# A nanobody against the strands of a phage gp6-like connector protein

A surface built largely from β-strands poses an awkward chemical problem. Exposed backbone groups accept hydrogen-bond partners only at the right distance and angle, while short side chains such as serine, threonine and alanine offer little area to bury. This was the kind of site presented by the target, a phage gp6-like head-tail connector protein from Alphaproteobacteria.

Target sequence: MNEWTRLVRTVAPAAPVVTLVEAKRQLRVTFDDDDAEIEAMVSAATAAIEGPSGIGIALSPQTWRLSLDHFPCEIVVPLGPVTSIASIAYTDANGDPATVASWRADLDAQPLRIWPARDTSWPAIVCEPGAVKVTFVCGYPTLPVDLKWAVLLLVSHFYENREAVTTDVSAAELPMGVSSILERYRVGRVA

Starting nanobody (VHH, 118 residues): EVQLLESGGGEVQPGGSLRLSCAASGFTISSYTMHWYRQAPGKQREWVSTILTNGNTIYAESVKGRFTISRDNAKNTLYLQMSSLRAEDTAVYYCARNDDESLQPGVWGQGTLVTVKP

Computed backbone of the complex, before any changes:
């Protein structure tokens, strides 16, 4: 795991993408005894889809930081959809914090690609881990209905496997209907 | 004509509070991602806070818990409520509108000076 990039979420979403009420309706659960477990399953389903561990997307607006050891020719933001680049910060050659004043973004690219502003180059930096930090906002302002459905299907999958006696269930295996939905939205990887 | 006009800057003691305003004209403020930036003397411009079109807010780590971004859509005005101010918060504060084509600020205000006196 000695890659020159690292992603950390800095601001979590304000609310879950699926409410407890919606989840219980999907599960046809009318009692409250499992509420904490169902909430945990919603979180697990969300985490299975989101971020670098999932398919490279954020289901709802949230903030991440990409750390790089140096400026590459182009900066690739491996999560989407990106709505705003809040800052491109770096440690300059003197060891002082600084920010890039402007850049160009290729909005047609998935994942998003960022270049230096026209007729410029990236600034000189100190040679150290994490010398470059890109803070960006990503996530669907309005969650597509099929992605919401994928979350609900995963919650159903987790709940059934917690309740039913089955020895071959894997939390890592996605139901086939979920996988086809997720492949339409995947960012950053081509098989 | 698209314009942003900041106000509310001034001198304040450490631990004090200020509320900055940014009056927008020529566009509807709620239709755009809006930002606050600041620039201390001799330093690079620094991102402070963002409010998205859906109302979600984001803060730089240096101001999180002390500053609050908000907007009043009826007045077409962006706000930055600053509290627990420190000497390092001294800067010219800029309101900015996001350019969705480049994912960075495209329209800037003239700035308002905030000075935190020791």
């Amino acid at each position: 795991m000695n890659e020159w990039t690292r992603l950390v979420r800095t601001v979590a979403p304000a609310a879950p993408v699926v409410t407890l009420v919606e989840a219980k309706r999907q599960l046809r659960v009318t009692f409250d005894d499992d509420d904490a477990e169902i909430e945990a399953m919603v979180s697990a389903a969300t985490a299975a889809i989101e971020g670098p561990s999932g398919i490279g997307i954020a289901l709802s607006p949230q903030t991440w930081r990409l750390s790089l050891d140096h400026f590459p020719c182009e900066i690739v933001v491996p999560l989407g959809p990106v709505t705003s680049i809040a800052s491109i910060a770096y440690t300059d050659a003197n060891g002082d914090p600084a920010t890039v004043a402007s850049w160009r973004a290729d909005l047609d690219a998935q994942p998003l690609r960022i270049w230096p502003a026209r007729d410029t180059s990236w600034p000189a930096i100190v040679c150290e881990p994490g010398a470059v930090k890109v803070t960006f906002v990503c996530g669907y302002p309005t969650l597509p209905v099929d992605l919401k459905w994928a979350v609900l299907l995963l919650v159903s999958h987790f709940y059934e496997n917690r309740e039913a006696v089955t020895t071959d269930v894997s939390a890592a295996e996605l139901p086939m209907g979920v996988s086809s939905i997720l492949e339409r939205y995947r960012v950053g990887r081509v098989a | 004509e698209v314009q942003l006009l900041e106000s509310g800057g001034g001198e304040v003691q450490p631990g004090g509070s200020l509320r900055l305003s940014c009056a927008a004209s020529g566009f509807t403020i709620s239709s755009y991602t809006m930002h606050w930036y600041r620039q201390a003397p001799g330093k690079q411009r620094e991102w402070v806070s963002t409010i998205l079109t859906n109302g979600n807010t984001i803060y730089a780590e240096s101001v999180k818990g002390r500053f609050t971004i908000s907007r009043d859509n009826a007045k077409n005005t962006l706000y930055l409520q600053m509290s627990s101010l420190r000497a390092e918060d001294t800067a010219v504060y800029y309101c900015a509108r996001n350019d969705d084509e480049s994912l960075q600020p495209g329209v800037w205000g003239q700035g308002t000076l905030v000075t935190v006196k020791p």

All structures and binding effects here were computed rather than measured, and they may be mistaken. A script chose the substitutions, and each mutant was made from, and compared with, the best design up to that point, called the working design. Numbering is sequential along each chain and follows no antibody scheme. Target residues are labelled as such, and all others belong to the nanobody.

In the starting model, framework residues Y37 and W47 met target A86, while Q44 and R45 reached target A98 and T99. In CDR2, L52 and I58 rested against target V137. CDR3 lay beside target I85 and W103.

## CDR3 and the strand edge

With L103G+Q104W, predicted binding suffered. L103 had nestled among target V82, T83, L107 and L112, its backbone hydrogen-bonded to that of target I85, and Q104 had bonded to the backbone of target W103. The mutant could not be placed reliably. Glycine removes a hydrophobic side chain and tryptophan demands more room, so either could have been responsible.

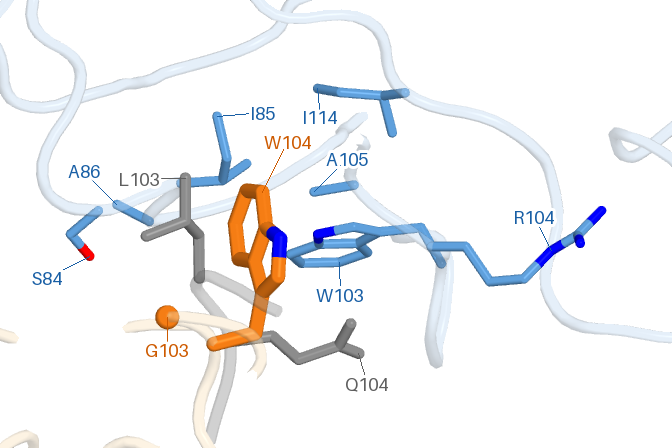
L103G+Q104W laid onto the earlier pose near target I85 and W103, with old side chains gray, new ones orange and target residues blue. Each close-up shows one of several predicted models, with close polar atoms joined by dashes; only those that persist from model to model count as bonds in the text.

When E101G+S102F was modeled, the complex was destabilized. E101 and S102 had only grazed target A105 and L107, with S102 also brushing target W103, yet no dependable pose remained. A more flexible loop or a crowded phenyl ring might explain this better than the loss of such light contacts.

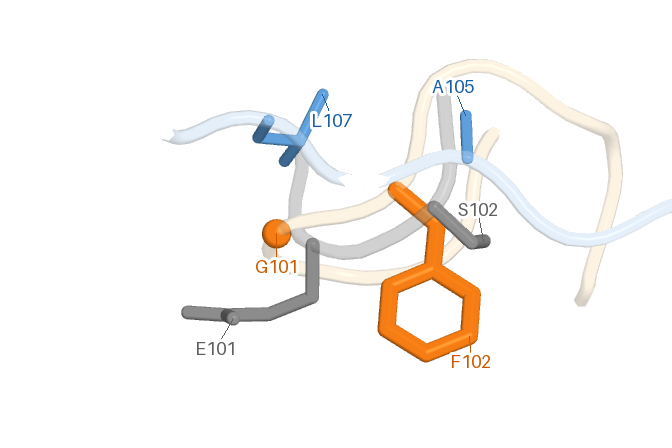
E101G+S102F beside target A105 and L107.

Owing to D100R+E101S, the predicted complex strengthened greatly, and this mutant became the working design. Both old residues had skimmed target L107. S101 still did, but R100 found no lasting partner. In the framework, Y37 moved from target A86 to target T99 and K43 reached target D96, while in CDR3 L103 lost its contacts with target I85 and L112. These exchanges did not clearly explain the gain. Removing acidic side chains from a crowded acidic stretch may have eased charge repulsion.

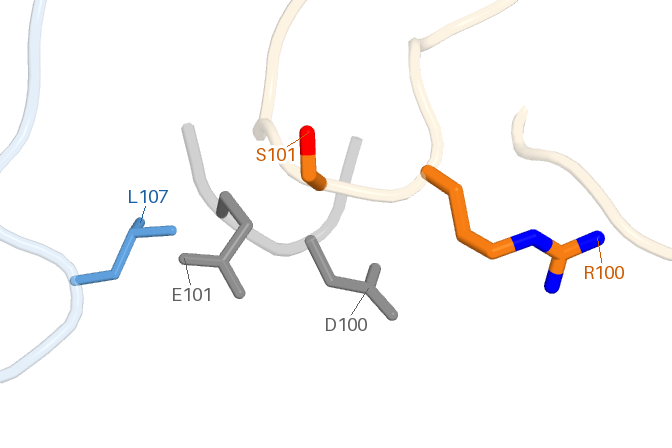
D100R+E101S beside target L107.

In the D99E+S102T mutant, the computed association was weaker than in the working design. Position 99 stayed out of steady contact, and T102 gained only glancing contact with target W103, A105 and L107. Y37 returned to target A86, and K43 lost a salt bridge to target D96, suggesting that the cost arose indirectly.

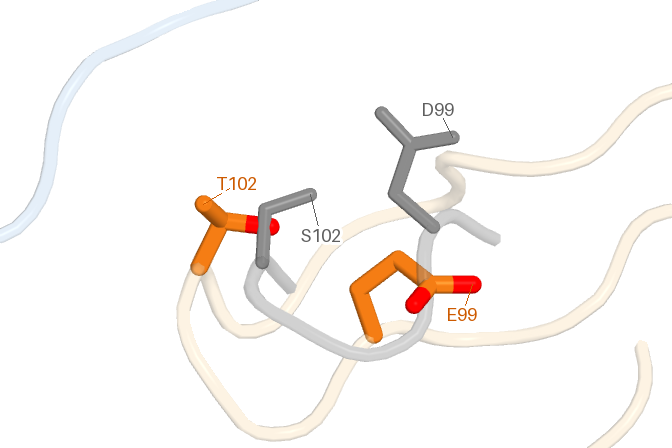
D99E+S102T, with no target residue close enough to be drawn.

## CDR2 together with CDR3

Next came T50V+L52I+N56D, which was predicted to help binding and was carried forward. The nanobody shifted on the target. Position 52 left target V137 for target P61 and P141, and position 56, previously unengaged, settled against target P61. Position 50 remained peripheral, brushing target V137 instead of A86.

In the new pose, T33 met target T83, and H35 and Y37 hydrogen-bonded to target S84 and A86 respectively, although K43 let go of target D96. The benefit probably came from this overall reseating and could not be assigned to one substitution.

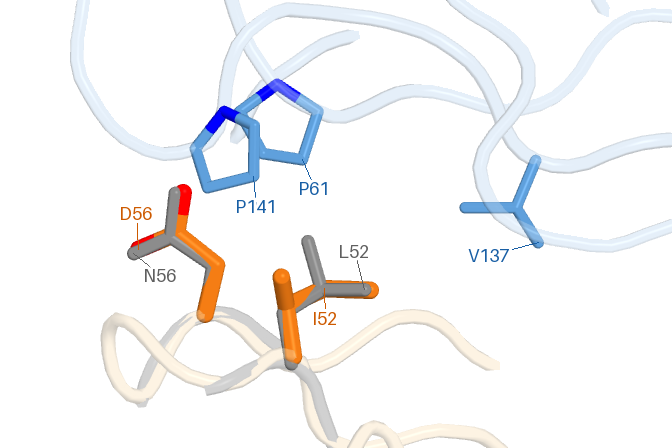
L52I and N56D near target P61, V137 and P141, with the old binder laid onto the new pose.

As for I52Y+N98T, predicted binding suffered badly. I52 had fitted against target P61 and P141, and N98 had hydrogen-bonded to target S84 and the backbone of target T83. No trustworthy pose emerged afterward. Tyrosine may have been too large for the proline surface, or threonine too short to replace the asparagine amide.

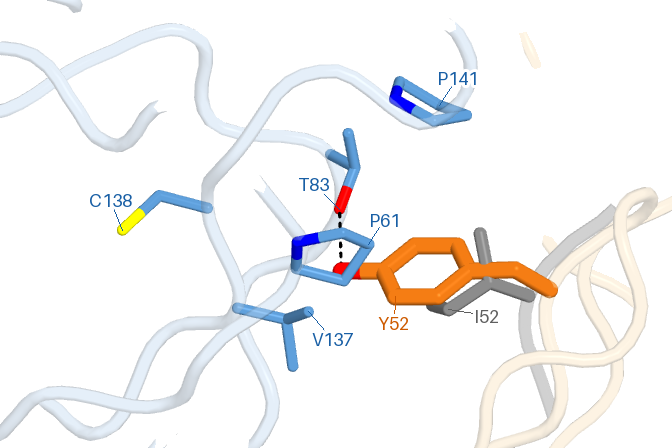
I52Y among target P61, T83, V137 and P141.

Modeling D56R+S101T gave a much less stable complex. R56 lay against target P61 as aspartate had, and T101 skimmed target A105 and L107 as serine had, so the contacts did not explain the result. Charge reversal at 56 and a branched side chain at 101 were both possible causes.

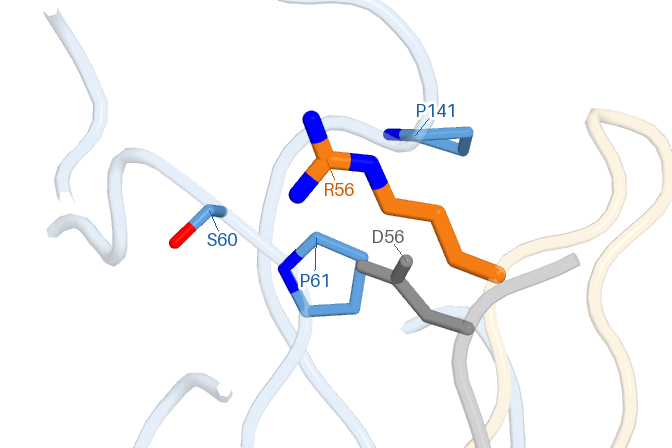
D56R near target S60, P61 and P141.

As a result of D56N+S101E+Q104A, the modeled complex weakened sharply. N56 kept only a faint contact with target P61, and E101 restored a negative charge without gaining a partner. A104 still touched target W103, now joined by P105, but lacked glutamine's hydrogen bond to that residue's backbone. T33 also lost target T83. Any of these changes could have contributed.

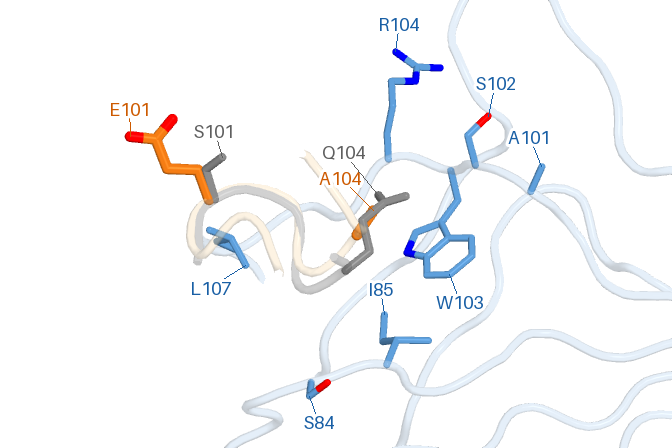
Q104A and S101E near target S102, W103 and L107.

In the I58K+L103I mutant, expected binding was far weaker than in the working design. I58 had spanned target V11, P61, Q62 and T63. L103, in the working pose, lay against target V82, L107 and L112 and again paired with the backbone of target I85. The mutant had no reliable placement. Lysine brings charge to a partly nonpolar patch, while isoleucine branches closer to the backbone than leucine and might have disturbed that pairing.

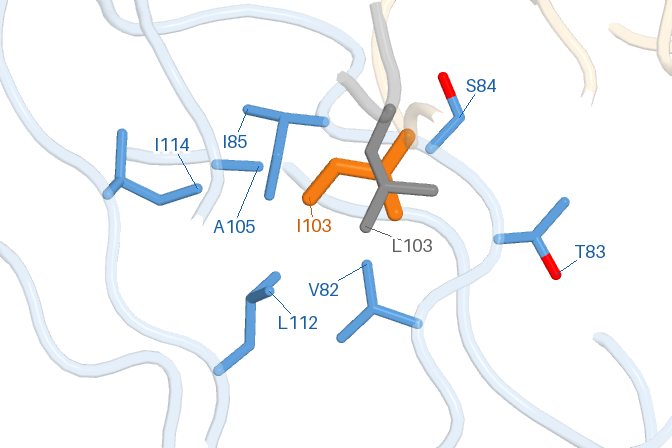
L103I laid onto the earlier pose near target V82, I85 and L112.

The next mutant, R100L+S101T, was predicted to hurt binding severely. Both positions only skirted target L107 before and after, so leucine gained no real hydrophobic contact. Farther away, T33 parted from target T83 and D56 from target P61. These peripheral CDR3 residues may therefore have influenced how the whole nanobody sat.

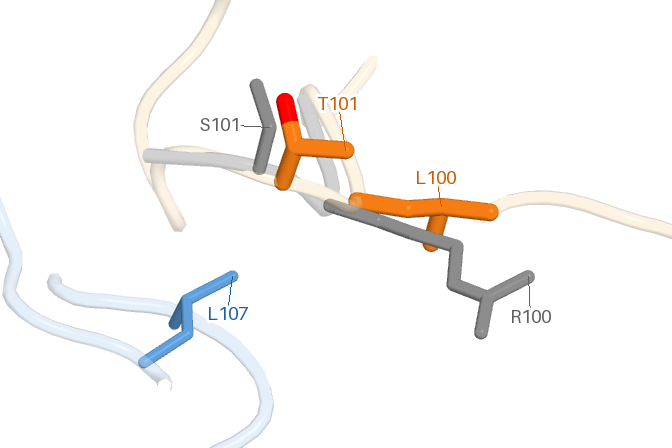
R100L+S101T beside target L107.

In the case of N54V+Y59F+L103M, computed binding fell steeply. N54 had rested on target P141 and hydrogen-bonded to its backbone, which a valine side chain cannot do. Y59 had scarcely reached target V11, whereas L103 had occupied the hydrophobic patch around target V82. Without a credible pose for the mutant, loss of the amide and a poorer fit by methionine remained conjectures.

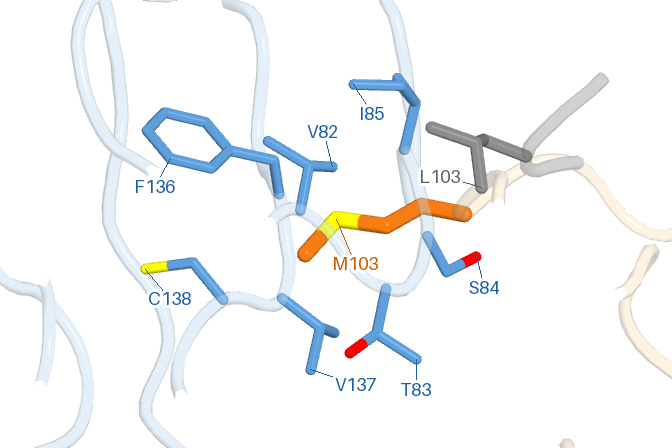
L103M laid onto the earlier pose near target V82, T83, I85 and F136.

When I52N+S102D+L103G was modeled, the complex was strongly destabilized. The substitutions removed the aliphatic side chains that had covered target P61 and P141 and target V82, L107 and L112. They also put a charge where S102 had brushed target W103 and A105. No convincing pose was found, plausibly because both loops lost hydrophobic contact at once.

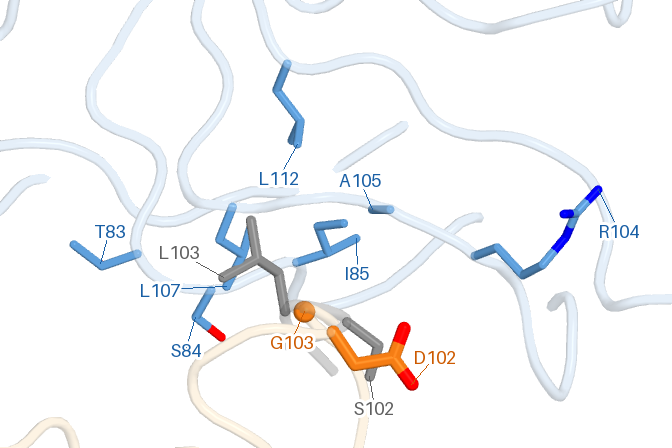
L103G and S102D near target I85, A105, L107 and L112.

With N54F+S101T in place, the predicted complex weakened greatly. Phenylalanine could not reproduce the polar side chain with which N54 met target P141, and S101 had made only marginal contact with target A105 and L107. The new pose was too uncertain to interpret. Position 54 was an obvious suspect, but the earlier mutants containing S101T had also fared poorly.

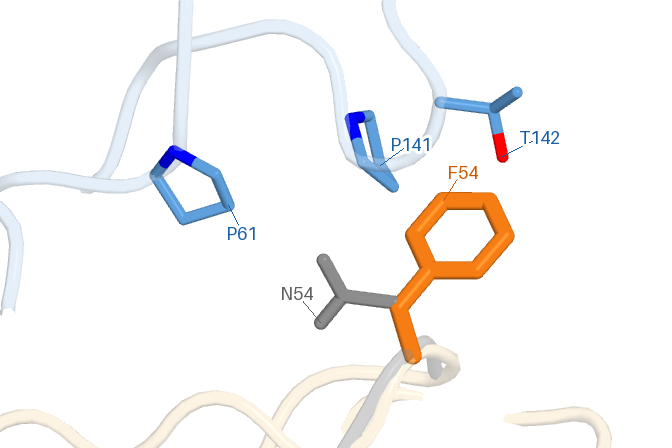
N54F laid onto the earlier pose near target P61, P141 and T142.

## Around target P61, P141 and W103

In the I52L+Q104S mutant, predicted binding was far stronger than in the working design, and both substitutions were kept. Leucine, the original residue at 52, held target P61 but no longer touched target P141. N54 also stopped leaning on that proline, though its hydrogen bond survived. S104 stayed against target W103 without glutamine's hydrogen bond or its contact with target S102. Meanwhile, P105 gained contact with target W103, and L103 with target S84.

A smaller residue at 104 may have let CDR3 settle closer. However, alanine had brought P105 in similarly within a much poorer mutant, so small size alone did not guarantee a gain, and the share due to L52 was unknown.

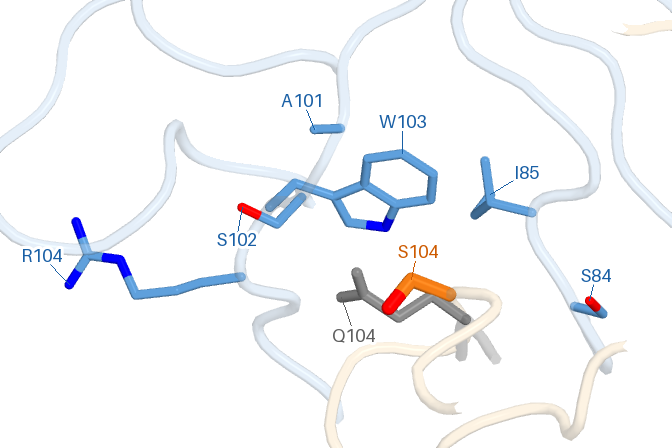
Q104S near target S84, I85, S102 and W103.

Then came L52T+I58M, which greatly reduced predicted binding. The pose moved, with position 52 going from target P61 to V137 and position 58 trading target V11, P61, Q62 and T63 for target T135. V50 and L103 picked up contacts, but H35 and Y37 lost their hydrogen bonds to target S84 and A86. L52 and I58 together seemed to help hold the nanobody in register.

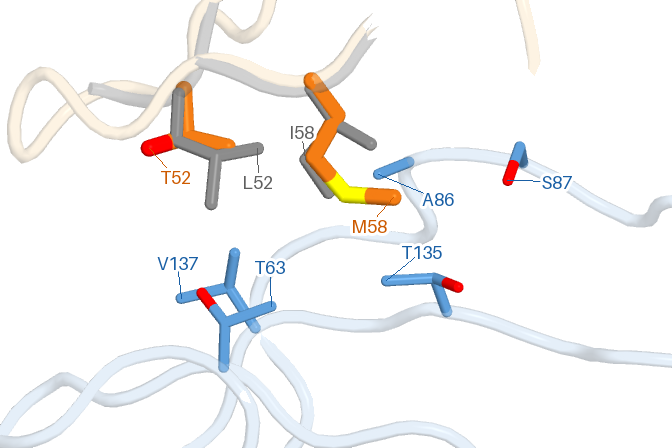
L52T+I58M near target T63, T135 and V137, with the old binder laid onto the new pose.

For Y59W+S104R, expected binding suffered heavily. Y59 had made only slight contact with target V11, and S104 had sat against target W103. Both replacements were larger, and the mutant could not be positioned with confidence. Crowding was a reasonable explanation, as was repulsion between the new arginine and nearby target R104.

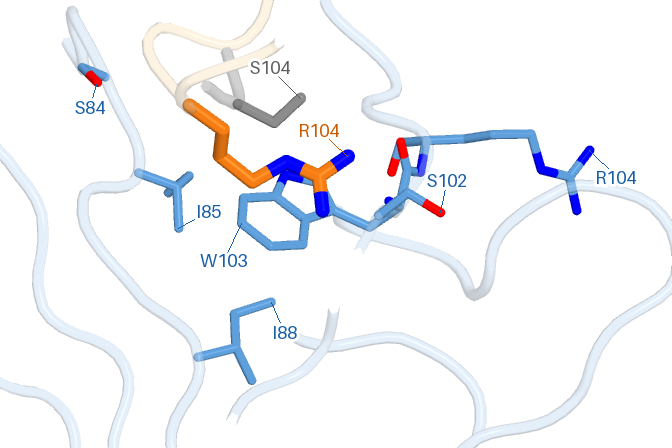
S104R laid onto the earlier pose near target I85, W103 and R104.

Once N54F+S104L was modeled, the complex came out much less stable. Bulky nonpolar groups replaced the asparagine that had bonded to target P141 and the serine beside target W103, and no well-defined pose remained. This fitted a need for polarity at 54 or limited room at 104, without distinguishing between them.

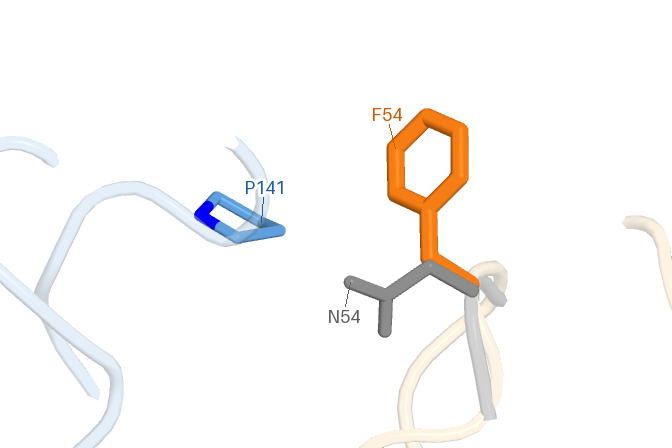
N54F laid onto the earlier pose beside target P141.

Owing to L52F+I58L, the computed complex weakened greatly. F52 kept target P61 and added target V137, while L58 retained target V11, P61 and Q62 but lost target T63. These modest changes did not fully account for so large a drop. Side-chain shape may have mattered more here than added hydrophobic area.

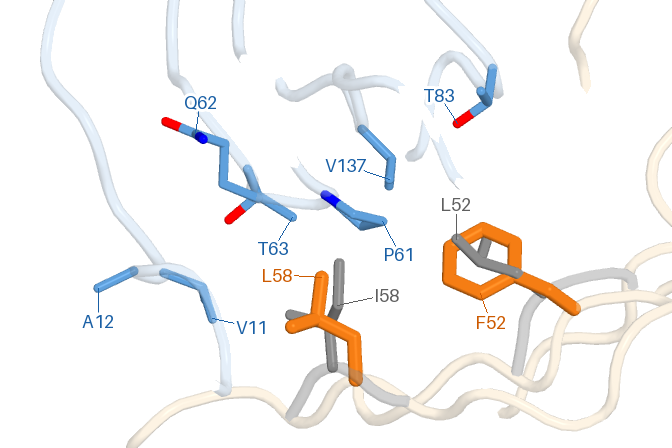
L52F+I58L among target V11, P61, Q62, T63 and V137.

## The interface as a whole

The best design overall was the one produced by I52L+Q104S, and it was predicted to bind far better than the start, with a confidently modeled interface. Because position 52 had returned to leucine, its net changes were T50V+N56D+D100R+E101S+Q104S.

Final sequence: EVQLLESGGGEVQPGGSLRLSCAASGFTISSYTMHWYRQAPGKQREWVSVILTNGDTIYAESVKGRFTISRDNAKNTLYLQMSSLRAEDTAVYYCARNDRSSLSPGVWGQGTLVTVKP

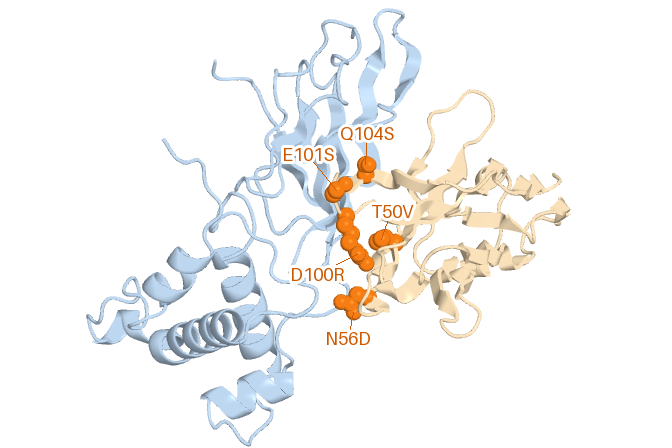
The whole final complex, with the target pale blue, the binder pale orange and side chains that differ from the start as orange spheres.

The predictions favored aliphatic contacts from both loops: L103 against target V82, L107 and L112, I58 across target V11, P61, Q62 and T63, and leucine or isoleucine at 52 on target P61. Hydrogen bonds complemented them, largely to the target's backbone. N98 bonded to target T83, the L103 main chain to target I85, Y37 to target A86, Q44 to target A98, the S102 main chain to target W103 and N54 to target P141. H35 and N98 shared target S84, and W47 covered target T63 and A86.

Around this core, the models favored serine at 104 with P105 against target W103, arginine and serine in place of the acids at 100 and 101, and valine and aspartate at 50 and 56. They disfavored replacing L103 or I58, even with an isomer, as well as aromatic or polar residues at 52, nonpolar residues at 54, threonine at 101 and bulky replacements at 104. Every mutant combined substitutions, so each of these preferences was inferred from combinations and none was tested alone.